Engineer: The site on ribosome-binding factor A from Geminocystis poses a mixed chemical problem: acidic side chains lie beside basic ones, exposed backbone and nonpolar patches, and a nanobody has to suit them together.

The target sequence: MANSRRVEKVSSLIKREISQMLISEIKDDRVGAGMVSITEVEMSGDLQHAKVFVSIYGTDSAKNETMEGLKACTAFVRKSLGKRISLRHTPEIRFVEDSSLEKGDNLINLINRITPKDNPLTEEE

The starting nanobody: EVQLVESGGGLVQAGESLRLSCAASGSFSGVYRRGWYRQPPGKQREGVAAIRNSGRTLYAESVKGRFAISKANAKNTVYLQMNSLRPEDTAVYYCKVNAVDGHYWGQGTQVTVSS

Computed backbone of the complex, before any changes:
């Protein structure tokens, strides 16, 4: 398990590099439907997996279209990232929309206030 | 397989402190974060605190300034220091691990704060 300083450095590096790709390299029309920024990168302790949190400004339709475009570009983004950074293994990339549940910033709100009463469990989405 | 074991719960008076521990056993290759949830009597389970591998921490508003989460990577253990406890902090406290392959929960430890 990598120490916290290395995790933070790798997270910051990935955030910067993918942000640059959003501006200059990703050509999928769906990604342009909403205004996208990367808010955070969360690494697994073994540095093999990265959750890339994105904030998308726009209508719900534009947000959905942007997320579909980002998902479709995941392999390209990972490949480009491998060329830009010097890690022994390029982490697997997963784009997730910045929400209270995934970041944990509003743990109480997600669990107590926005989870439907009759939902039989807090399953993965 | 991964097992999570909480300890440190108990009965205390309001204003006192407790420290919870959650020791993980087994192999954690894809852990993103570790945290604490609680289930007050008659209520749904709610998030309390989380810590990421970067060391960044997150807290429920109701516990900010009173609770502190920390980790010891060498011991594969996460801690919750609970200060200035109130009767409304009474709950079963659960350790949770968010991993690539799913979420893992401990069995829970009872914390009871009497007035």
């Amino acid at each position: 398990m990598a120490n916290s300083r290395r995790v933070e450095k790798v997270s910051s590096l990935i955030k910067r590099e993918i942000s640059q790709m959003l501006i200059s390299e990703i050509k999928d029309d769906r990604v342009g439907a909403g205004m996208v920024s990367i808010t955070e990168v969360e690494m697994s302790g073994d540095l093999q997996h990265a959750k890339v949190f994105v904030s998308i400004y726009g209508t719900d339709s534009a947000k959905n279209e942007t997320m579909e475009g980002l998902k479709a570009c995941t392999a390209f983004v990972r490949k480009s990232l491998g060329k830009r950074i010097s890690l022994r293994h390029t982490p697997e990339i997963r784009f997730v929309e910045d929400s209270s549940l995934e970041k944990g910033d509003n743990l109480i709100n997600l669990i107590n206030r926005i989870t439907p009463k009759d939902n039989p469990l807090t399953e993965e989405e | 397989e991964v097992q999570l074991v909480e300890s440190g719960g108990g009965l205390v008076q309001a204003g006192e402190s407790l420290r919870l521990s959650c020791a993980a056993s087994g192999s954690f290759s894809g852990v993103y974060r570790r945290g604490w949830y609680r289930q007050p009597p008659g209520k749904q389970r709610e998030g309390v605190a989380a810590i990421r591998n970067s060391g960044r921490t997150l807290y429920a508003e109701s516990v900010k300034g009173r609770f502190a989460i920390s980790k010891a990577n060498a011991k594969n253990t996460v801690y919750l220091q609970m200060n200035s406890l109130r009767p409304e902090d009474t709950a079963v406290y659960y350790c949770k691990v968010n991993a690539v392959d799913g979420h893992y929960w401990g069995q829970g430890t009872q914390v009871t704060v009497s007035s």

Analyst: All structures and binding effects here are computed, not measured. Numbering is sequential along each chain, with no antibody scheme. Each trial mutates the best binder so far, called the parent.

Engineer: In the binder's CDR1, Val31 makes a backbone-to-backbone hydrogen bond with target Gly45. Does threonine in place of Val31 leave predicted binding better or worse?

Analyst: Far worse, with no reliable pose. Threonine has nearly valine's shape, so its hydroxyl may be unwelcome where a methyl group normally sits.

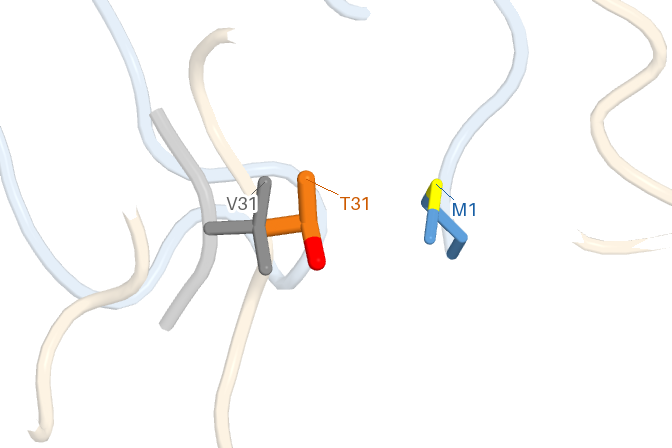
Threonine (orange) in place of Val31 (gray), overlaid on the parent's pose, with target Met1 (blue). In every panel, a dashed line is a polar contact in that particular model; a bond that most other predictions lack is treated as absent in the text.

Engineer: Take tyrosine in place of Ser29, glycine in place of Arg34 and, in CDR2, phenylalanine in place of Gly55. The old residues respectively graze target Asp46, rest against Met1 and brush Ser4. Is this a weaker binder?

Analyst: Yes, it is predicted to be much weaker. No dependable complex emerges, and the three effects cannot be separated.

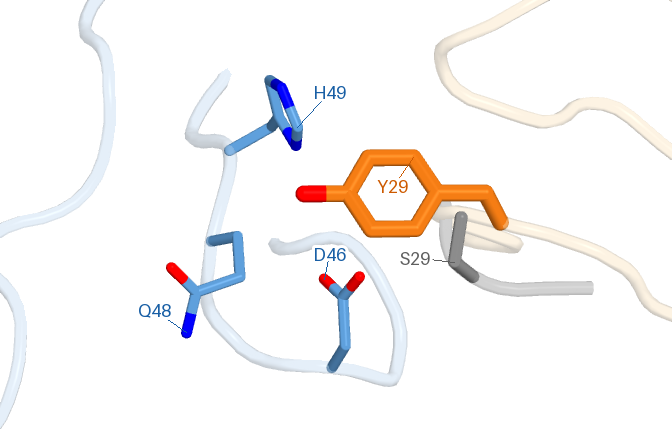
Tyrosine in place of Ser29, overlaid on the parent's pose, with target Asp46, Gln48 and His49.

Engineer: Binder Tyr32 lies against target Glu42, Met43, Ser44, His49 and Lys51, and CDR2's Leu58 against target Gly104 and Asp105. Where does arginine in place of Tyr32, with glutamate in place of Leu58, stand?

Analyst: Far behind the parent in predicted binding, with its placement uncertain. Both mutations put charge where uncharged groups pack, and either could be costly.

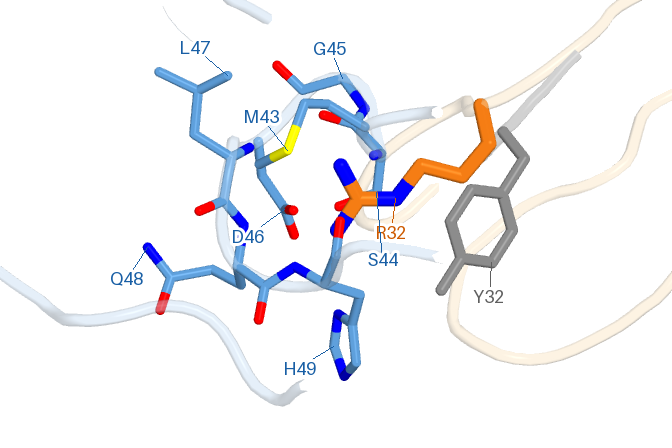
Arginine in place of Tyr32, overlaid on the parent's pose, with target Met43, Ser44 and His49.

Engineer: Binder Ser29 and Gly30 both skim target Asp46, Gly30 also skims Ser44, and Val31 bonds to target Gly45. What do asparagine in place of Ser29, valine in place of Gly30 and proline in place of Val31 do to the interaction?

Analyst: They greatly loosen the modelled interaction, leaving no credible pose. Losing flexible glycine and adding proline, which lacks an amide hydrogen, may distort the loop.

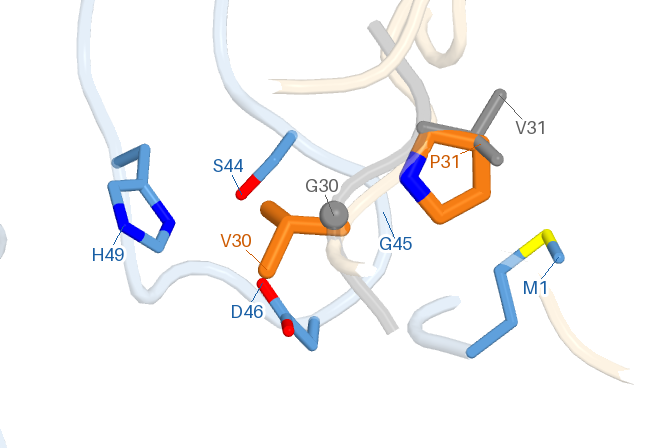
Valine in place of Gly30 and proline in place of Val31, overlaid on the parent's pose, with target Ser44, Gly45 and Asp46.

Engineer: Classify aspartate in place of Ser29 alone, at that light contact with target Asp46: enhancing, neutral or detrimental?

Analyst: Strongly detrimental to predicted affinity. Repulsion between neighbouring carboxylates is plausible, though there is no trustworthy structure to confirm it.

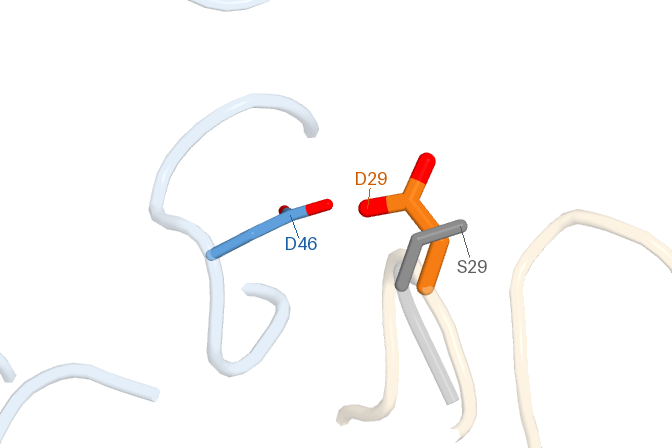
Aspartate in place of Ser29, overlaid on the parent's pose, with target Asp46.

Engineer: CDR2's Asn53 hydrogen-bonds with target Ser4 and the Met43 backbone, and touches Val7 and Gly45. Binder Arg34 meets target Met1. Is binding better or worse with phenylalanine in place of Asn53 and isoleucine in place of Arg34?

Analyst: Much worse in the prediction, which settles on no pose. Phenylalanine cannot supply asparagine's side-chain hydrogen bonds, but the isoleucine may contribute too.

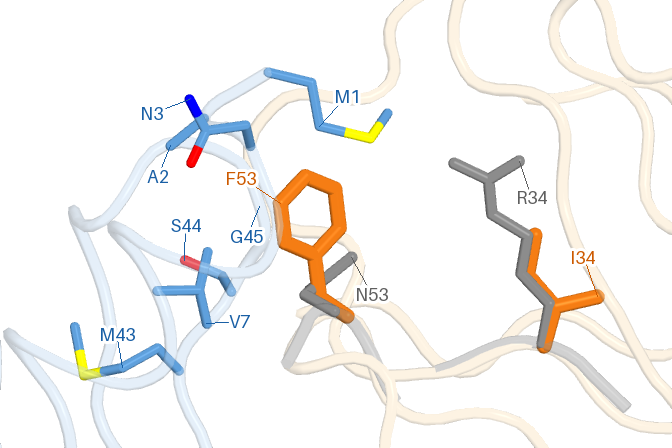
Phenylalanine in place of Asn53 and isoleucine in place of Arg34, overlaid on the parent's pose, with target Met1, Val7 and Met43.

Engineer: CDR2's Arg52 forms salt bridges with target Glu40 and Glu42 and bonds to the Lys103 backbone. Does histidine in place of Arg52, with threonine in place of Ser29 near target Asp46, weaken the binder?

Analyst: Yes, computed binding is far weaker, and the pose is unresolved. Histidine is shorter and mostly neutral, so lost charge pairing is a likely cause, though not an isolated one.

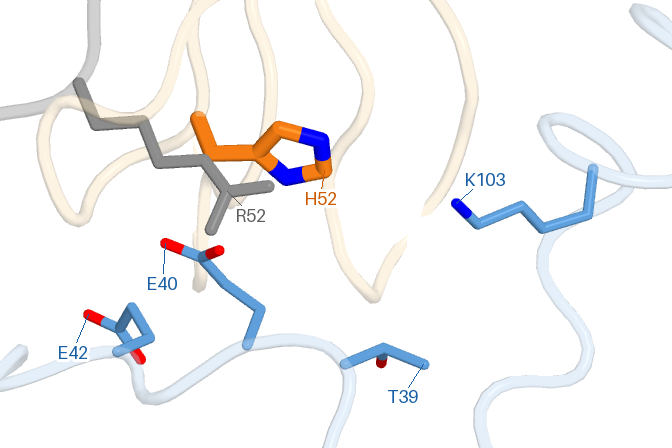
Histidine in place of Arg52, with target Glu40, Glu42 and Lys103.

Engineer: CDR1's Arg33 also pairs with target Glu42 and bonds to the Lys103 backbone. Where does glutamine in place of Arg33 stand against the parent?

Analyst: Far behind in predicted binding, without a convincing pose. Glutamine can still donate hydrogen bonds, which suggests that arginine's charge or reach matters.

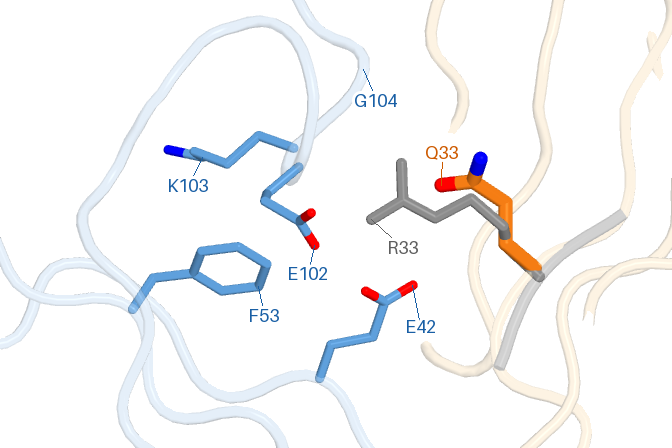
Glutamine in place of Arg33, overlaid on the parent's pose, with target Glu42 and Lys103.

Engineer: Say what glutamate in place of Tyr32 and glycine in place of Arg33 do. Both old residues contact target Glu42.

Analyst: They sharply loosen the predicted interaction, and no clear pose remains. Together they remove a ring and a salt bridge and probably bring an acid near Glu42.

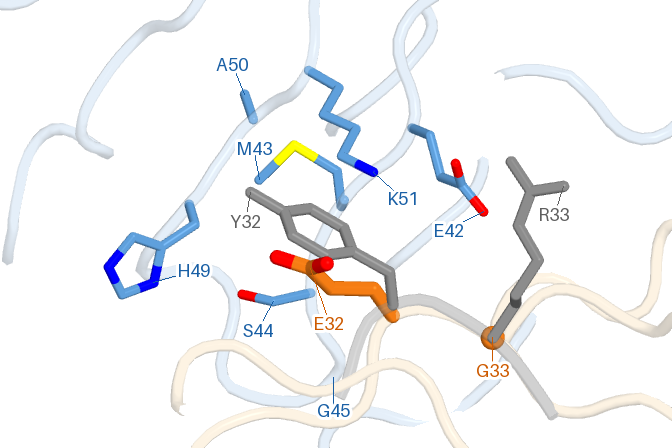
Glutamate in place of Tyr32 and glycine in place of Arg33, overlaid on the parent's pose, with target Glu42, His49 and Lys51.

Engineer: How would you classify phenylalanine in place of Tyr32, on the target patch around Glu42, His49 and Lys51?

Analyst: Enhancing for predicted affinity, so this becomes the parent. The ring keeps the same partners, and binder Gly30 gains a backbone hydrogen bond to target Asp46. The hydroxyl seems dispensable, and removing it may let the loop settle better.

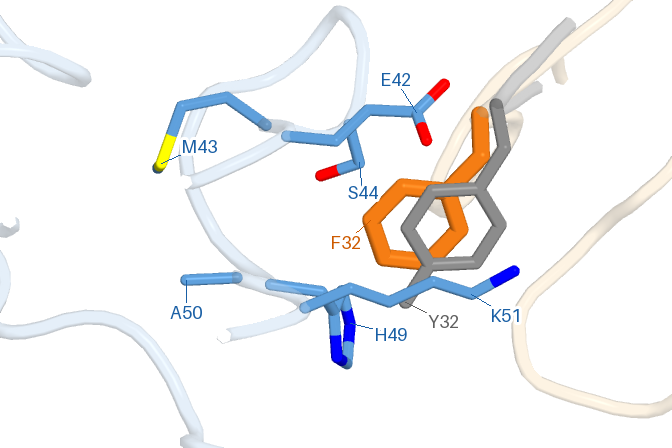
Phenylalanine in place of Tyr32, with target Glu42, Met43, Ser44, His49 and Lys51.

Engineer: In this parent's CDR2, Arg52 pairs with target Glu40 and leans on Glu42, while Tyr59 shares a backbone hydrogen bond with target Thr122 and touches Glu124. Is binding better or worse with glycine in place of Arg52 and asparagine in place of Tyr59?

Analyst: Worse, as modelled. The binder shifts, Gly52 holds no lasting contact, and Asn59 only grazes target Leu107 and Ile111. Either loss could account for the decline.

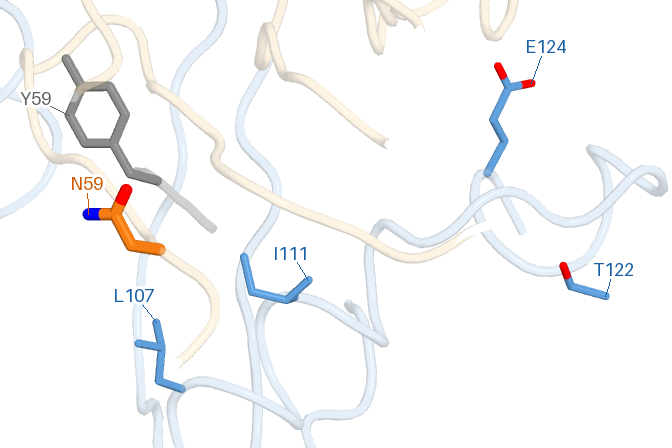
Asparagine in place of Tyr59, with target Leu107, Ile111, Thr122 and Glu124.

Engineer: CDR2's Ser54 brushes target Ser4, Val7 and Glu8, and its neighbour Arg56 pairs with target Glu40. Do aspartate in place of Ser54 and proline in place of Arg56 make a weaker binder?

Analyst: Yes, far weaker by prediction, with no secure placement. The loop becomes more negative beside target acids, and proline may also bend it unfavorably.

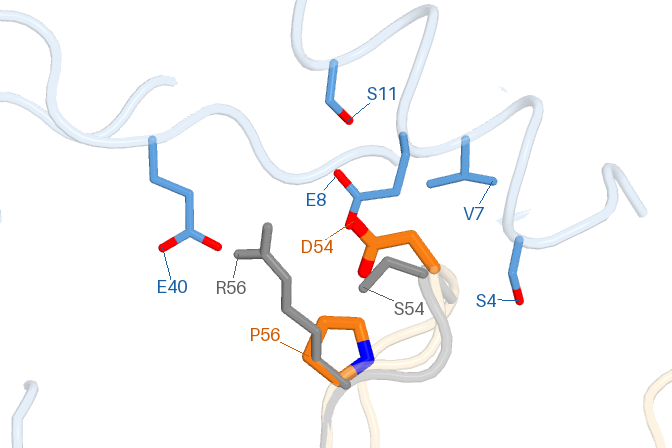
Aspartate in place of Ser54 and proline in place of Arg56, overlaid on the parent's pose, with target Ser4, Glu8 and Glu40.

Engineer: In CDR1, Phe28 touches target Met1, Gly30 bonds to target Asp46, and Phe32 covers its patch. Where do methionine in place of Phe28, aspartate in place of Gly30 and asparagine in place of Phe32 leave the design?

Analyst: Far behind the parent in computed binding, with no reliable pose. Losing the ring and adding an acid near Asp46 are both plausible causes.

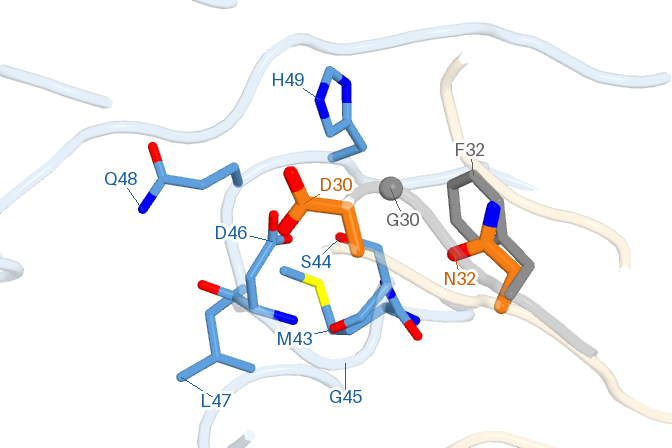
Asparagine in place of Phe32 and aspartate in place of Gly30, overlaid on the parent's pose, with target Ser44, Asp46 and His49.

Engineer: Binder Arg34 now only skims target Met1, and Leu58 rests on target Leu121, Thr122 and Glu123. What do asparagine in place of Arg34 and valine in place of Leu58 do?

Analyst: They tighten the predicted interaction, and both carry forward. The pose moves, with Val58 against target Ile108 and Asn34 lacking a steady partner. Binder Asn53 loses its bond to target Ser4, and Arg56 its bridge to target Glu40. The nonpolar contact may help, but the contacts do not fully explain the gain.

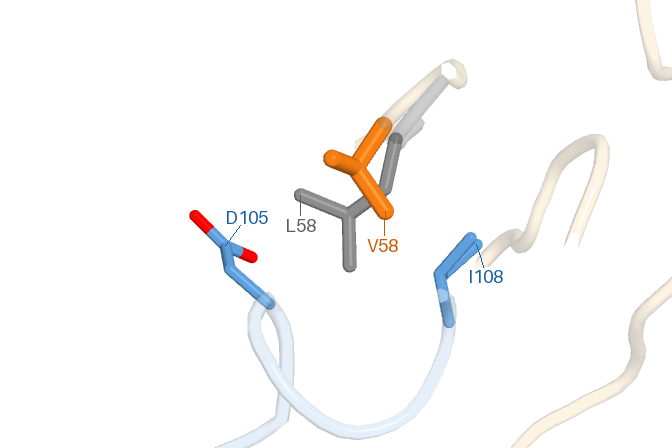
Valine in place of Leu58, with the old binder overlaid on the new pose, beside target Asp105 and Ile108.

Engineer: Classify isoleucine in place of Phe28, proline in place of Ser29 and isoleucine in place of Val31. Here Phe28 has no stable contact, Ser29 grazes target Asp46 and His49, and Val31 bonds to target Gly45.

Analyst: Enhancing for modelled affinity, making this the parent. Ile31 keeps the backbone bond, Pro29 brushes Asp46, and Ile28 has no steady contact. As the pose shifts, framework Asn73 gains a hydrogen bond to the backbone of target Ala2. Proline may stiffen the loop usefully, but no single mutation can take the credit.

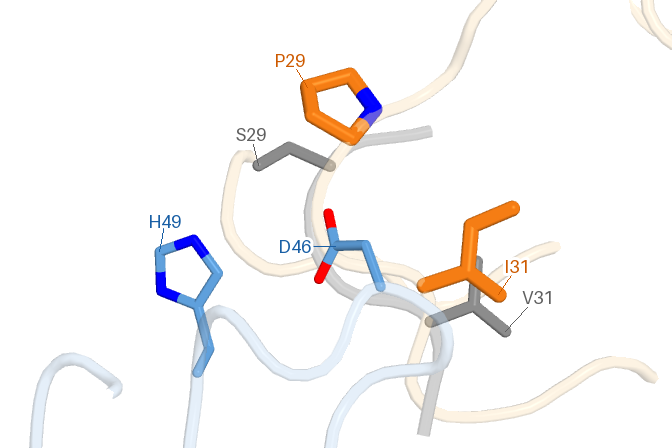
Isoleucine in place of Val31 and proline in place of Ser29, with target Asp46 and His49.

Engineer: Binder Arg52 still pairs with target Glu40 and lies against Glu42. Does asparagine in place of Arg52 leave binding better or worse?

Analyst: Worse, in the prediction. Asn52 scarcely reaches Glu42, the binder moves, and the Asn73 bond disappears. Binder Ser54 and Arg56 gain bonds to target Glu8, and Phe32 reaches target Ala50, but these apparently cannot make up for arginine's length and charge.

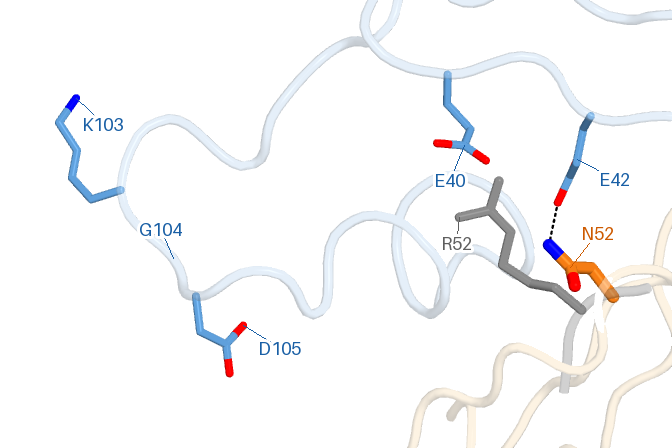
Asparagine in place of Arg52, with target Glu40, Glu42 and Lys103.

Engineer: Binder Pro29 skims target Asp46, Phe32 sits on its patch, and CDR3's Lys96 has no consistent contact. Do glutamate in place of Pro29, tyrosine in place of Phe32 and isoleucine in place of Lys96 weaken the binder?

Analyst: Yes, expected binding is far weaker. Glu29 and Tyr32 keep the old partners, and Ile96 meets target Ile111 and Ile114, but the shifted pose puts binder Arg33 near the like charge of target Lys51. That repulsion, the acid beside Asp46 and the restored hydroxyl could each contribute.

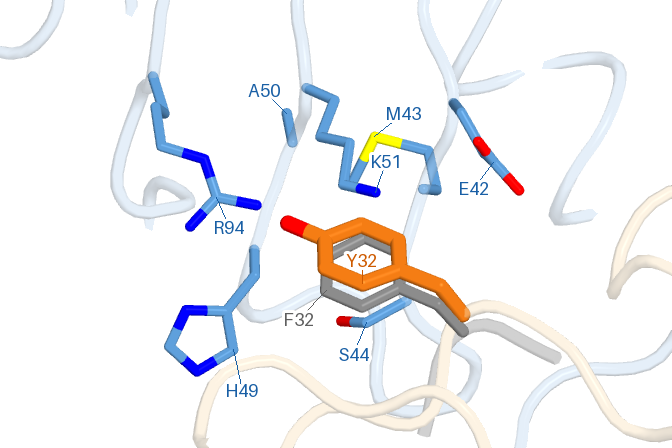
Tyrosine in place of Phe32, with target Glu42, His49 and Lys51.

Engineer: Which design is best overall?

Analyst: The current parent, carrying Ile28, Pro29, Ile31, Phe32, Asn34 and Val58. It is predicted to bind far better than the start, with a confidently modelled interface.

Its sequence: EVQLVESGGGLVQAGESLRLSCAASGSIPGIFRNGWYRQPPGKQREGVAAIRNSGRTVYAESVKGRFAISKANAKNTVYLQMNSLRPEDTAVYYCKVNAVDGHYWGQGTQVTVSS

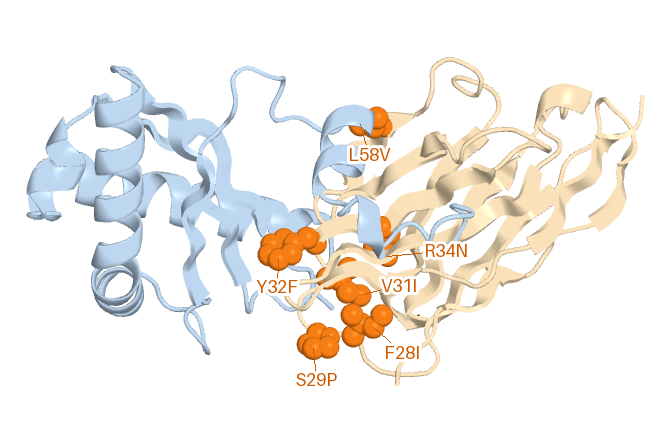
The final complex, with the target pale blue, the binder pale orange and side chains that differ from the start as orange spheres.

Engineer: What does this target want from a binder?

Analyst: The predictions favor an interface carried by CDR1 and CDR2. Binder Arg33 and Arg52 supply long, positive side chains for target Glu42 and Glu40, and neutral amides do worse at both. Position 32 favors phenylalanine over tyrosine on the patch around target His49. Position 31 suits nonpolar valine or isoleucine, with the backbones of binder residues 30 and 31 bonding to target Asp46 and Gly45. Binder Asn53 offers a small polar group to the target's Met43 backbone, though its contribution is never isolated.

The predictions disfavor an acid at position 29 and a hydroxyl at 31. On weaker evidence, from combined mutations, they also argue against replacing Gly30, removing the ring at 32 or making CDR2 more acidic.